# Substitutions in a minibinder against a Bacillus DUF3102 protein

The target was a DUF3102 domain-containing protein from Bacillus, possibly a single domain of it. Its site was largely helical, with exposed hydrophobic side chains bordered by loops and charged residues.

Target sequence: MNNELVKLSNDINVITTEINAYQRVAGEAIFEIGRRLKYVKETDLVHGEWSKWCESEIGMTRQHVHRFIKVFEELGTTDVTPRLQIGVKALYEIATMPEEQRDKSHTIPSTGETKTVDEMTVRELREVKKALRQANEDKQILG

Starting binder, 85 residues: AYEEFARLGARLHERAKQLGPSLELQAILVFLRFRDGDDDDPEPERRAAFARKKYEEAGDAEALRLFDEAVAAGRRMIAEKARRQ

Here is the predicted structure of the unmutated complex.
Amino acid sequence: MNNELVKLSNDINVITTEINAYQRVAGEAIFEIGRRLKYVKETDLVHGEWSKWCESEIGMTRQHVHRFIKVFEELGTTDVTPRLQIGVKALYEIATMPEEQRDKSHTIPSTGETKTVDEMTVRELREVKKALRQANEDKQILG
Amino acid sequence: AYEEFARLGARLHERAKQLGPSLELQAILVFLRFRDGDDDDPEPERRAAFARKKYEEAGDAEALRLFDEAVAAGRRMIAEKARRQ
Repeated sequence: MNNELVKLSNDINVITTEINAYQRVAGEAIFEIGRRLKYVKETDLVHGEWSKWCESEIGMTRQHVHRFIKVFEELGTTDVTPRLQIGVKALYEIATMPEEQRDKSHTIPSTGETKTVDEMTVRELREVKKALRQANEDKQILG
Repeated sequence: AYEEFARLGARLHERAKQLGPSLELQAILVFLRFRDGDDDDPEPERRAAFARKKYEEAGDAEALRLFDEAVAAGRRMIAEKARRQ
């Protein structure tokens, strides 16, 4: 007898499903928030009171809003399903990479490990981005 | 502790959807802030305080109780994570 036939629990299965569904809702909301914030900003719906509206009505600084907008602009028009569990700061680090580097694996300088960008922490993303900038500078010097 | 936090977050979100998009947004923003952290804003309590004011203004006692329970679970999750190191 294997475990999948014996250890079926309605309570555990229901709880797991509920947790996963909410994580997906939260992940999708990152992109939908960014889309709506971009719309309000670009169409000036608040008549020049953008920063005040963000802080007083939404509870977000301009810097936080910028991250959501950038994430939507760079990543939100593609299939975002693999990225619904990634936090806003990590998504922002991916969105601010050169587009051609986002679909590649990279070696993390501090560990030597090779990962896709979707598998990296914020710290690892920042390490890789720094290494990419240094490699570009070295190419220009040798050039 | 994450499982408790996520389950309470889901219950709060479902209630907030019935009350309107402002409270729904605040539930999502609080969940994201506690789940993901933010190096530029190290105090999830500031986010929670802003959101709590919105729930108080709405006047729905059930939503406010769910909000407080979800934030308390988020605090426990963060405290548990800190003890591991």

All structures and changes in binding were predicted computationally, and none was checked by measurement.

At the start, binder helix 1 lay against target I19, Y22 and Q23. Helix 2 covered target A26, A29, I30, I33, I58 and M60, and helix 3 rested on target S56 through G59. Every substitution was made in the binder, on the baseline, meaning the best design so far.

## Trial 1

With D36T and D40K, predicted recognition of the target deteriorated sharply. Binder D36 had rested against target G87, while D40 had no stable contact. The variant could not be placed with confidence, so its contacts were unknown. Removing two acids and adding a lysine may have been unfavorable for a site bearing target R67 and K89.

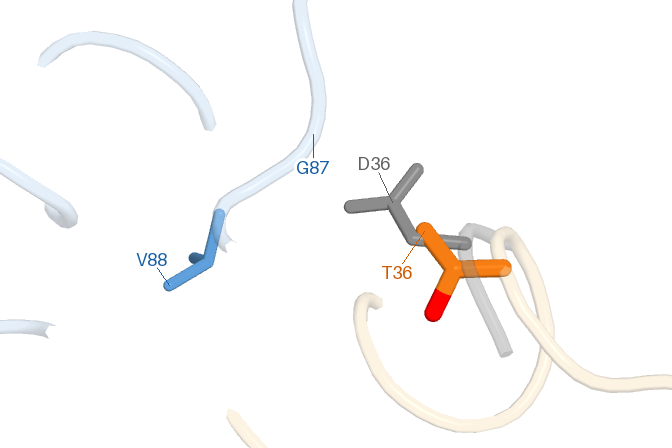
D36T near target G87 and V88, with the variant laid onto the earlier pose (old side chain gray, new orange, target residues blue). In every panel, a dashed line is a polar contact in that particular model; the text counts only contacts that most of the models share.

## Trial 2

Due to L29M and D39A, the modelled interaction was severely undermined. Binder L29, in helix 2, had packed against target M60, and loop residue D39 had no lasting partner. Again, no reliable binding arrangement emerged. Methionine may have fitted less well than leucine, though the lost acid could also have mattered.

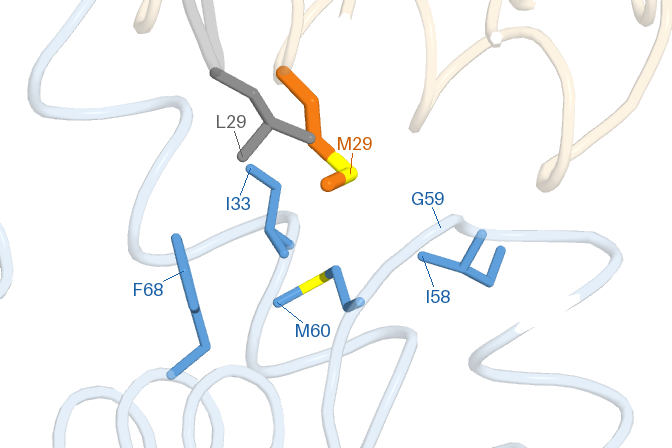
L29M with target I33, I58, M60 and F68.

## Trial 3

A6V and R7L were predicted to improve binding. In helix 1, binder A6 had touched target I19, and the larger valine reached Y22 as well. Binder R7 had only grazed target I15 and I19, whereas leucine packed against L8, E18 and I19. Elsewhere, binder R11 met target V6, and binder H13 and R35 gained hydrogen bonds to target Y22 and Q23, respectively. Fuller coverage of a hydrophobic surface plausibly helped. Both substitutions entered the baseline.

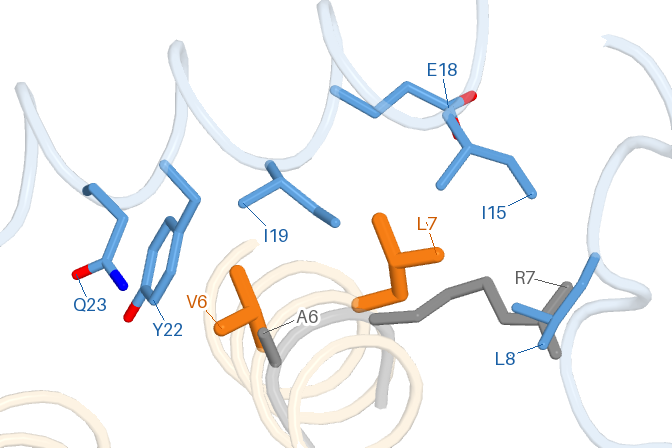
R7L and A6V with target L8, E18, I19 and Y22.

## Trial 4

Assessed with L7F and D41S, the binder was predicted to underperform the baseline. Phenylalanine kept the contact with target L8 but lost E18 and I19, suggesting that the rigid ring fitted poorly. Serine gave up the salt bridge between binder D41 and target K89, and binder D36 lost its hydrogen bond to the K89 backbone. Either substitution could have been responsible, and neither was kept.

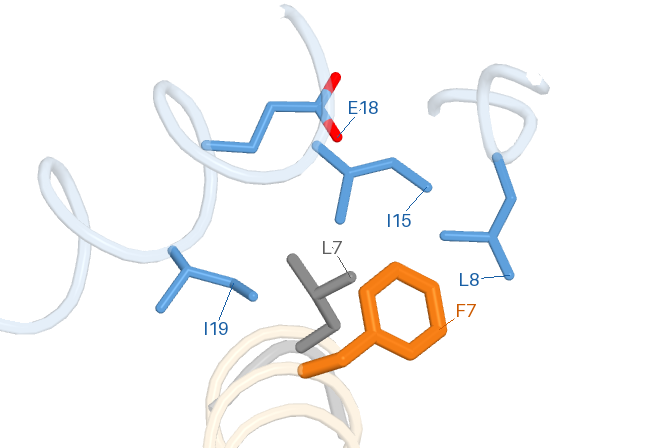
L7F with target L8, I15, E18 and I19.

## Trial 5

The L7R and R33P variant was expected to lose much of its affinity. The restored arginine only brushed target L8, and binder V6 lost contact with target Y22. Proline removed the like-charge pairing of binder R33 with target R67, but it lacks the backbone NH that a helix needs. Distortion of helix 2 might explain why binder L25 also lost target I58.

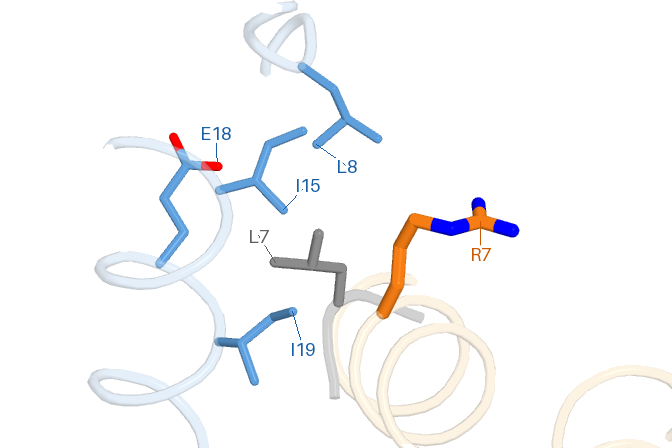
L7R with target L8, I15, E18 and I19.

## Trial 6

With A10I and R47M, predicted recognition continued essentially unaltered. Isoleucine at binder position 10 touched target Y22, as alanine had. In helix 3, binder R47 had hydrogen-bonded to the backbone of target I58 and G59, whereas methionine packed against H64. Those bonds therefore appeared replaceable. The baseline was retained.

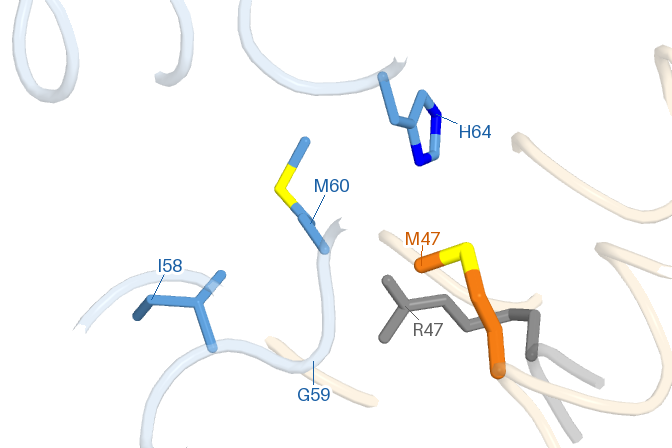
R47M with target I58, G59 and H64.

## Trial 7

Due to A1S, E69S and A79E, the modelled interaction was reinforced. Binder E69, in helix 4, had touched target L5, but none of the new side chains made a persistent contact. Binder D40 gained a salt bridge to target R67, while binder D36 and D41 lost their bonds to target K89. The contacts did not clearly explain the gain. All three substitutions were carried forward.

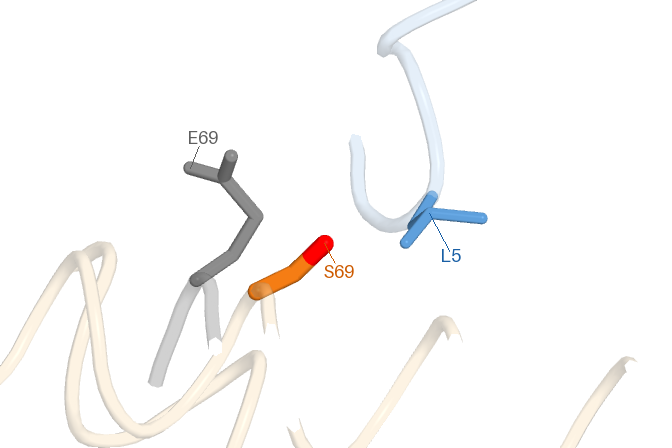
E69S with target L5.

## Trial 8

G9D and L25F were predicted to impair binding severely. Binder G9 had scarcely reached target Y22, and aspartate both packed against it and hydrogen-bonded to it. Phenylalanine kept the contacts of binder L25 with target I33 and I58 and added M60. However, binder H13 lost its hydrogen bond to target Y22, and binder L7 lost target I15. The added bulk may have displaced helix 1 at a cost the new contacts could not repay.

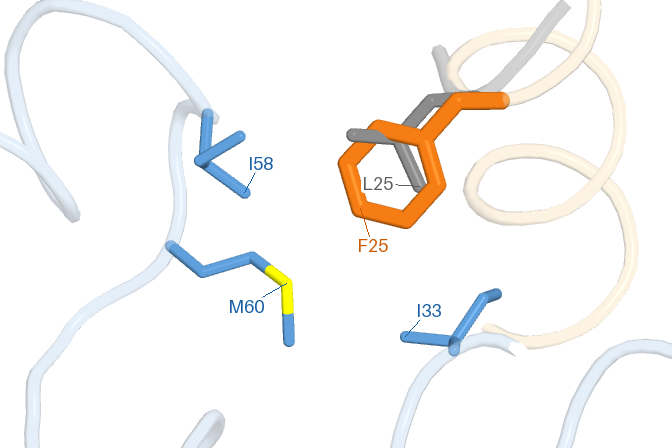
L25F with target I33, I58 and M60.

## Trial 9

Assessed with L29I and D36N, the binder fell far below the baseline in prediction. Isoleucine made only glancing contact with target I33, I58 and M60, where leucine had packed against M60. Asparagine stayed on target G87 and hydrogen-bonded to the Q85 backbone, but carried no charge. As in trial 2, a changed side chain at binder position 29 coincided with a lost acid, so the causes could not be separated.

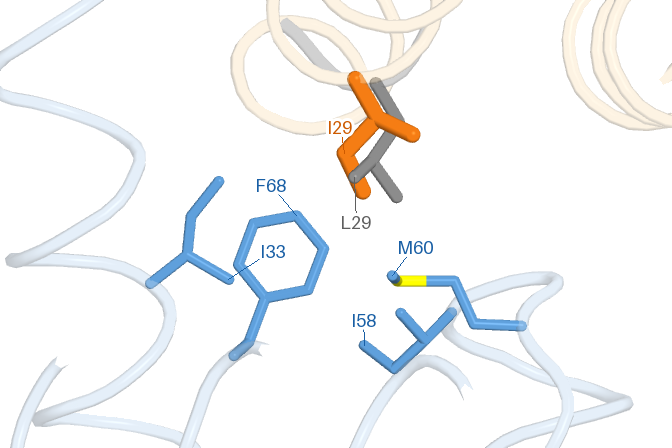
L29I with target I33, I58, M60 and F68.

## Trial 10

The E3K and D36K variant was predicted to lose affinity heavily. Binder K3 touched target I15 and I19 just as glutamate had, but K36 lost the contact with target G87. The hydrogen bond from binder H13 to target Y22 also disappeared. Repulsion between binder K36 and target K89 was a possible cause.

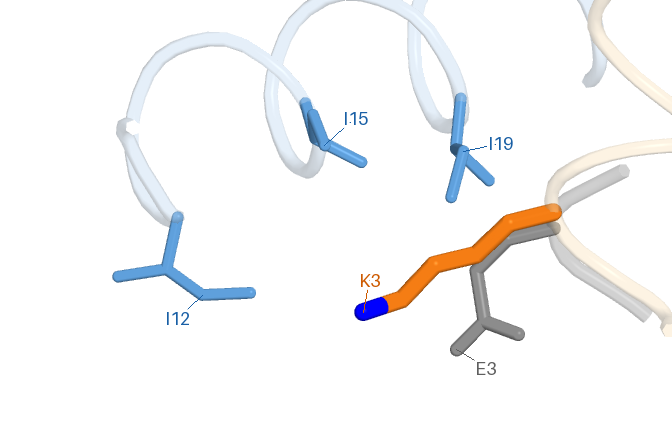
E3K with target I12, I15 and I19.

## Trial 11

With R35A, D40L and R65N, predicted recognition deteriorated greatly. Alanine removed the hydrogen bond from binder R35 to target Q23, and leucine removed the salt bridge from binder D40 to target R67. Binder position 65 had no regular partner before or after. Binder H13 again lost its bond to target Y22, so the combined polar losses may have accounted for the result.

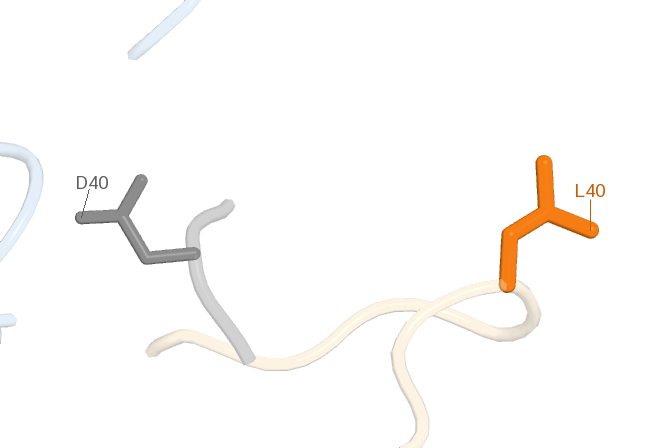
D40L, with the old binder laid onto the new pose and no target residue close enough to be drawn.

## Trial 12

After F31Y and L66F, the modelled interaction was largely undisturbed. In helix 2, tyrosine preserved the packing of binder F31 against target Y22 and A26 and added a hydrogen bond to Q23. Binder F66 reached target L5, which leucine had not consistently done. The extra contacts brought no clear benefit, and the baseline stood.

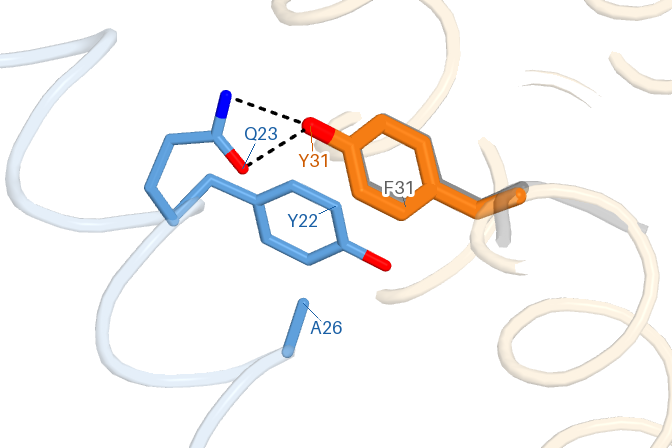
F31Y with target Y22, Q23 and A26.

## Trial 13

F31I and D36E were expected to weaken binding greatly. Isoleucine lost target Y22 and hardly reached A26, and binder H13 no longer hydrogen-bonded to Y22. The longer glutamate kept target G87 and added hydrogen bonds to the V88 and K89 backbone. An aromatic ring seemed better suited to binder position 31, although D36E may have shared the blame.

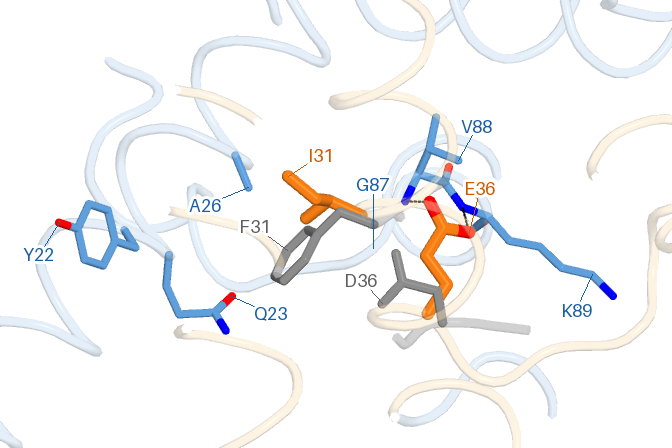
D36E and F31I with target Y22, A26, G87, V88 and K89.

## Trial 14

Assessed with Y2W, E4K and G37R, the binder was predicted to perform like the baseline. Tryptophan replaced the hydrogen bond from binder Y2 to target Q23 with packing. Binder position 4 stayed at the fringe of target L8, and position 37 remained without a stable contact. Added positive charge was apparently tolerated at these peripheral positions, but nothing was carried forward.

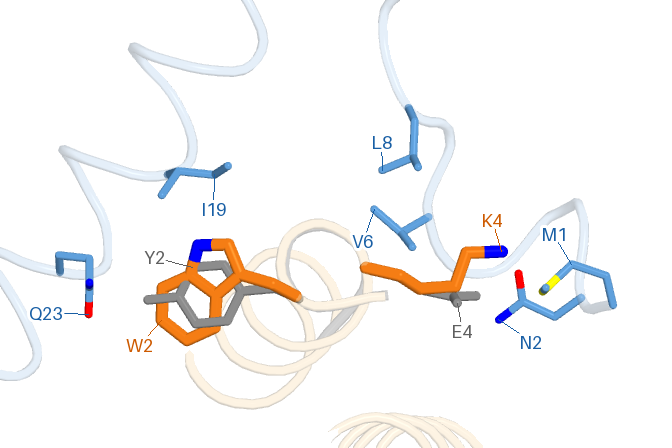
Y2W and E4K with target V6, L8 and Q23.

## Trial 15

The L7I and D36E variant was expected to lose affinity. In this baseline, binder L7 packed against target V6, I15 and E18, whereas isoleucine met only L8, perhaps because it branches closer to the backbone. Binder E36 again hydrogen-bonded to the backbone of target V88 and K89. Preserving the charge and adding bonds there was not enough for the pair to be kept.

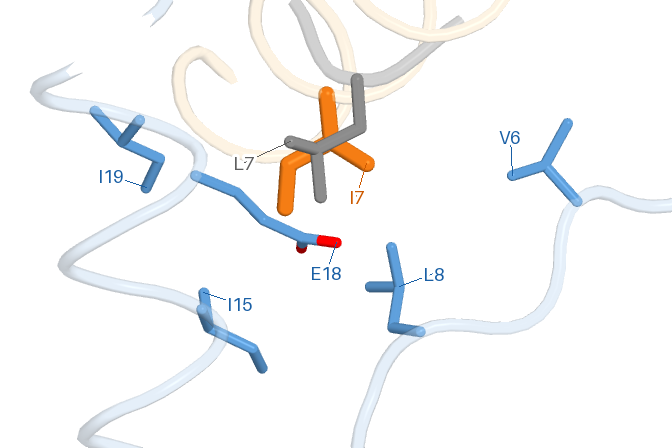
L7I with target V6, L8, I15 and E18.

## Trial 16

With A10I and R47Y, predicted recognition deteriorated. Binder I10 still touched target Y22. Tyrosine traded the bonds from binder R47 to the target I58 and G59 backbone for packing against M60 and H64 and a hydrogen bond to H64. Target R67 lost its salt bridge to binder D40 and lay close to the like-charged binder R33. Since A10I had been tolerated alongside R47M, the bulky tyrosine was the likelier cause, though the baseline had changed in between.

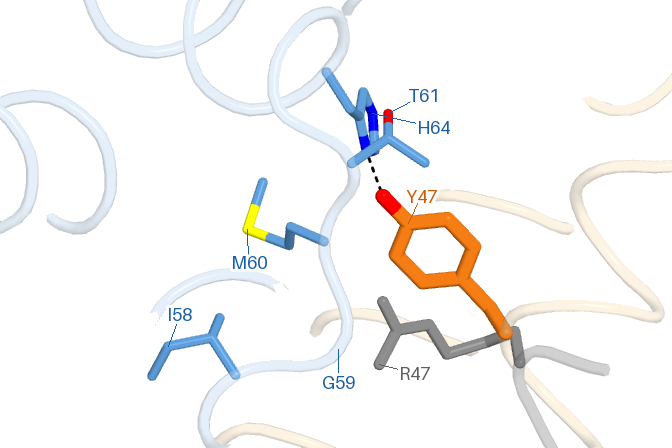
R47Y with target G59, M60 and H64.

## Trial 17

Due to F31Y and R47L, the modelled interaction was reinforced. Binder Y31 kept the packing on target Y22 and A26, and binder L47 lay against target G59 without arginine's hydrogen bonds. Binder D36 gained hydrogen bonds to target K89, although the changes around target R67 matched those of trial 16. F31Y had brought no gain alongside L66F, which hinted at a role for leucine without isolating it. Both substitutions were kept.

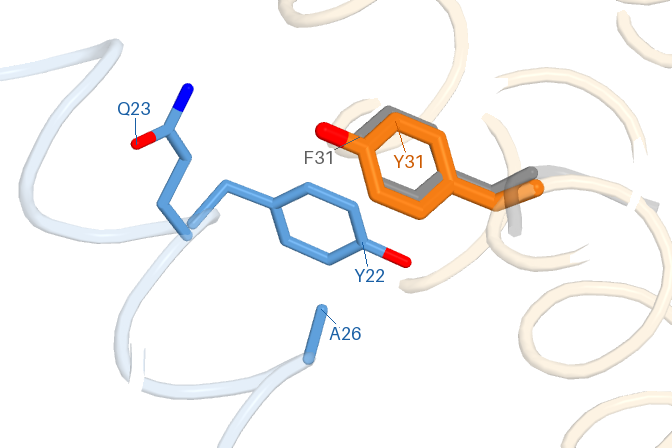
F31Y with target Y22, Q23 and A26.

## The final design

Trial 17 gave the best design, carrying A1S, A6V, R7L, F31Y, R47L, E69S and A79E. It was predicted to bind far better than the start, with a confidently modelled interface.

Final sequence: SYEEFVLLGARLHERAKQLGPSLELQAILVYLRFRDGDDDDPEPERLAAFARKKYEEAGDAEALRLFDSAVAAGRRMIEEKARRQ

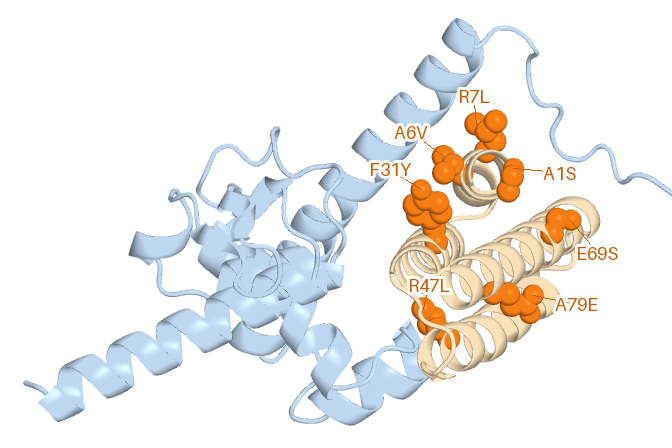
The final complex, with the target pale blue, the binder pale orange and side chains that differ from the start as orange spheres.

## What the predictions favored

Because substitutions came in groups, these preferences were inferences. In binder helix 1, the predictions favored valine at 6 and leucine at 7 over the surface around target L8, I19 and Y22. Target Y22 was best met by binder H13 as a hydrogen-bond partner and by an aromatic ring at binder position 31.

Leucines at binder positions 25, 29 and 32 carried the hydrophobic center, against target I30, I33, I58, M60 and F68. Binder F50 covered target S56 through G59, and neighboring position 47 appeared to suit an aliphatic side chain, particularly leucine, better than tyrosine. Near target K89, the predictions favored aspartate at binder position 36, with an acidic loop following it.

Changes to avoid included replacing binder L7, L25, L29 or D36, placing proline in helix 2, and disturbing the bond between binder H13 and target Y22. Additional contacts alone were a poor guide to predicted binding.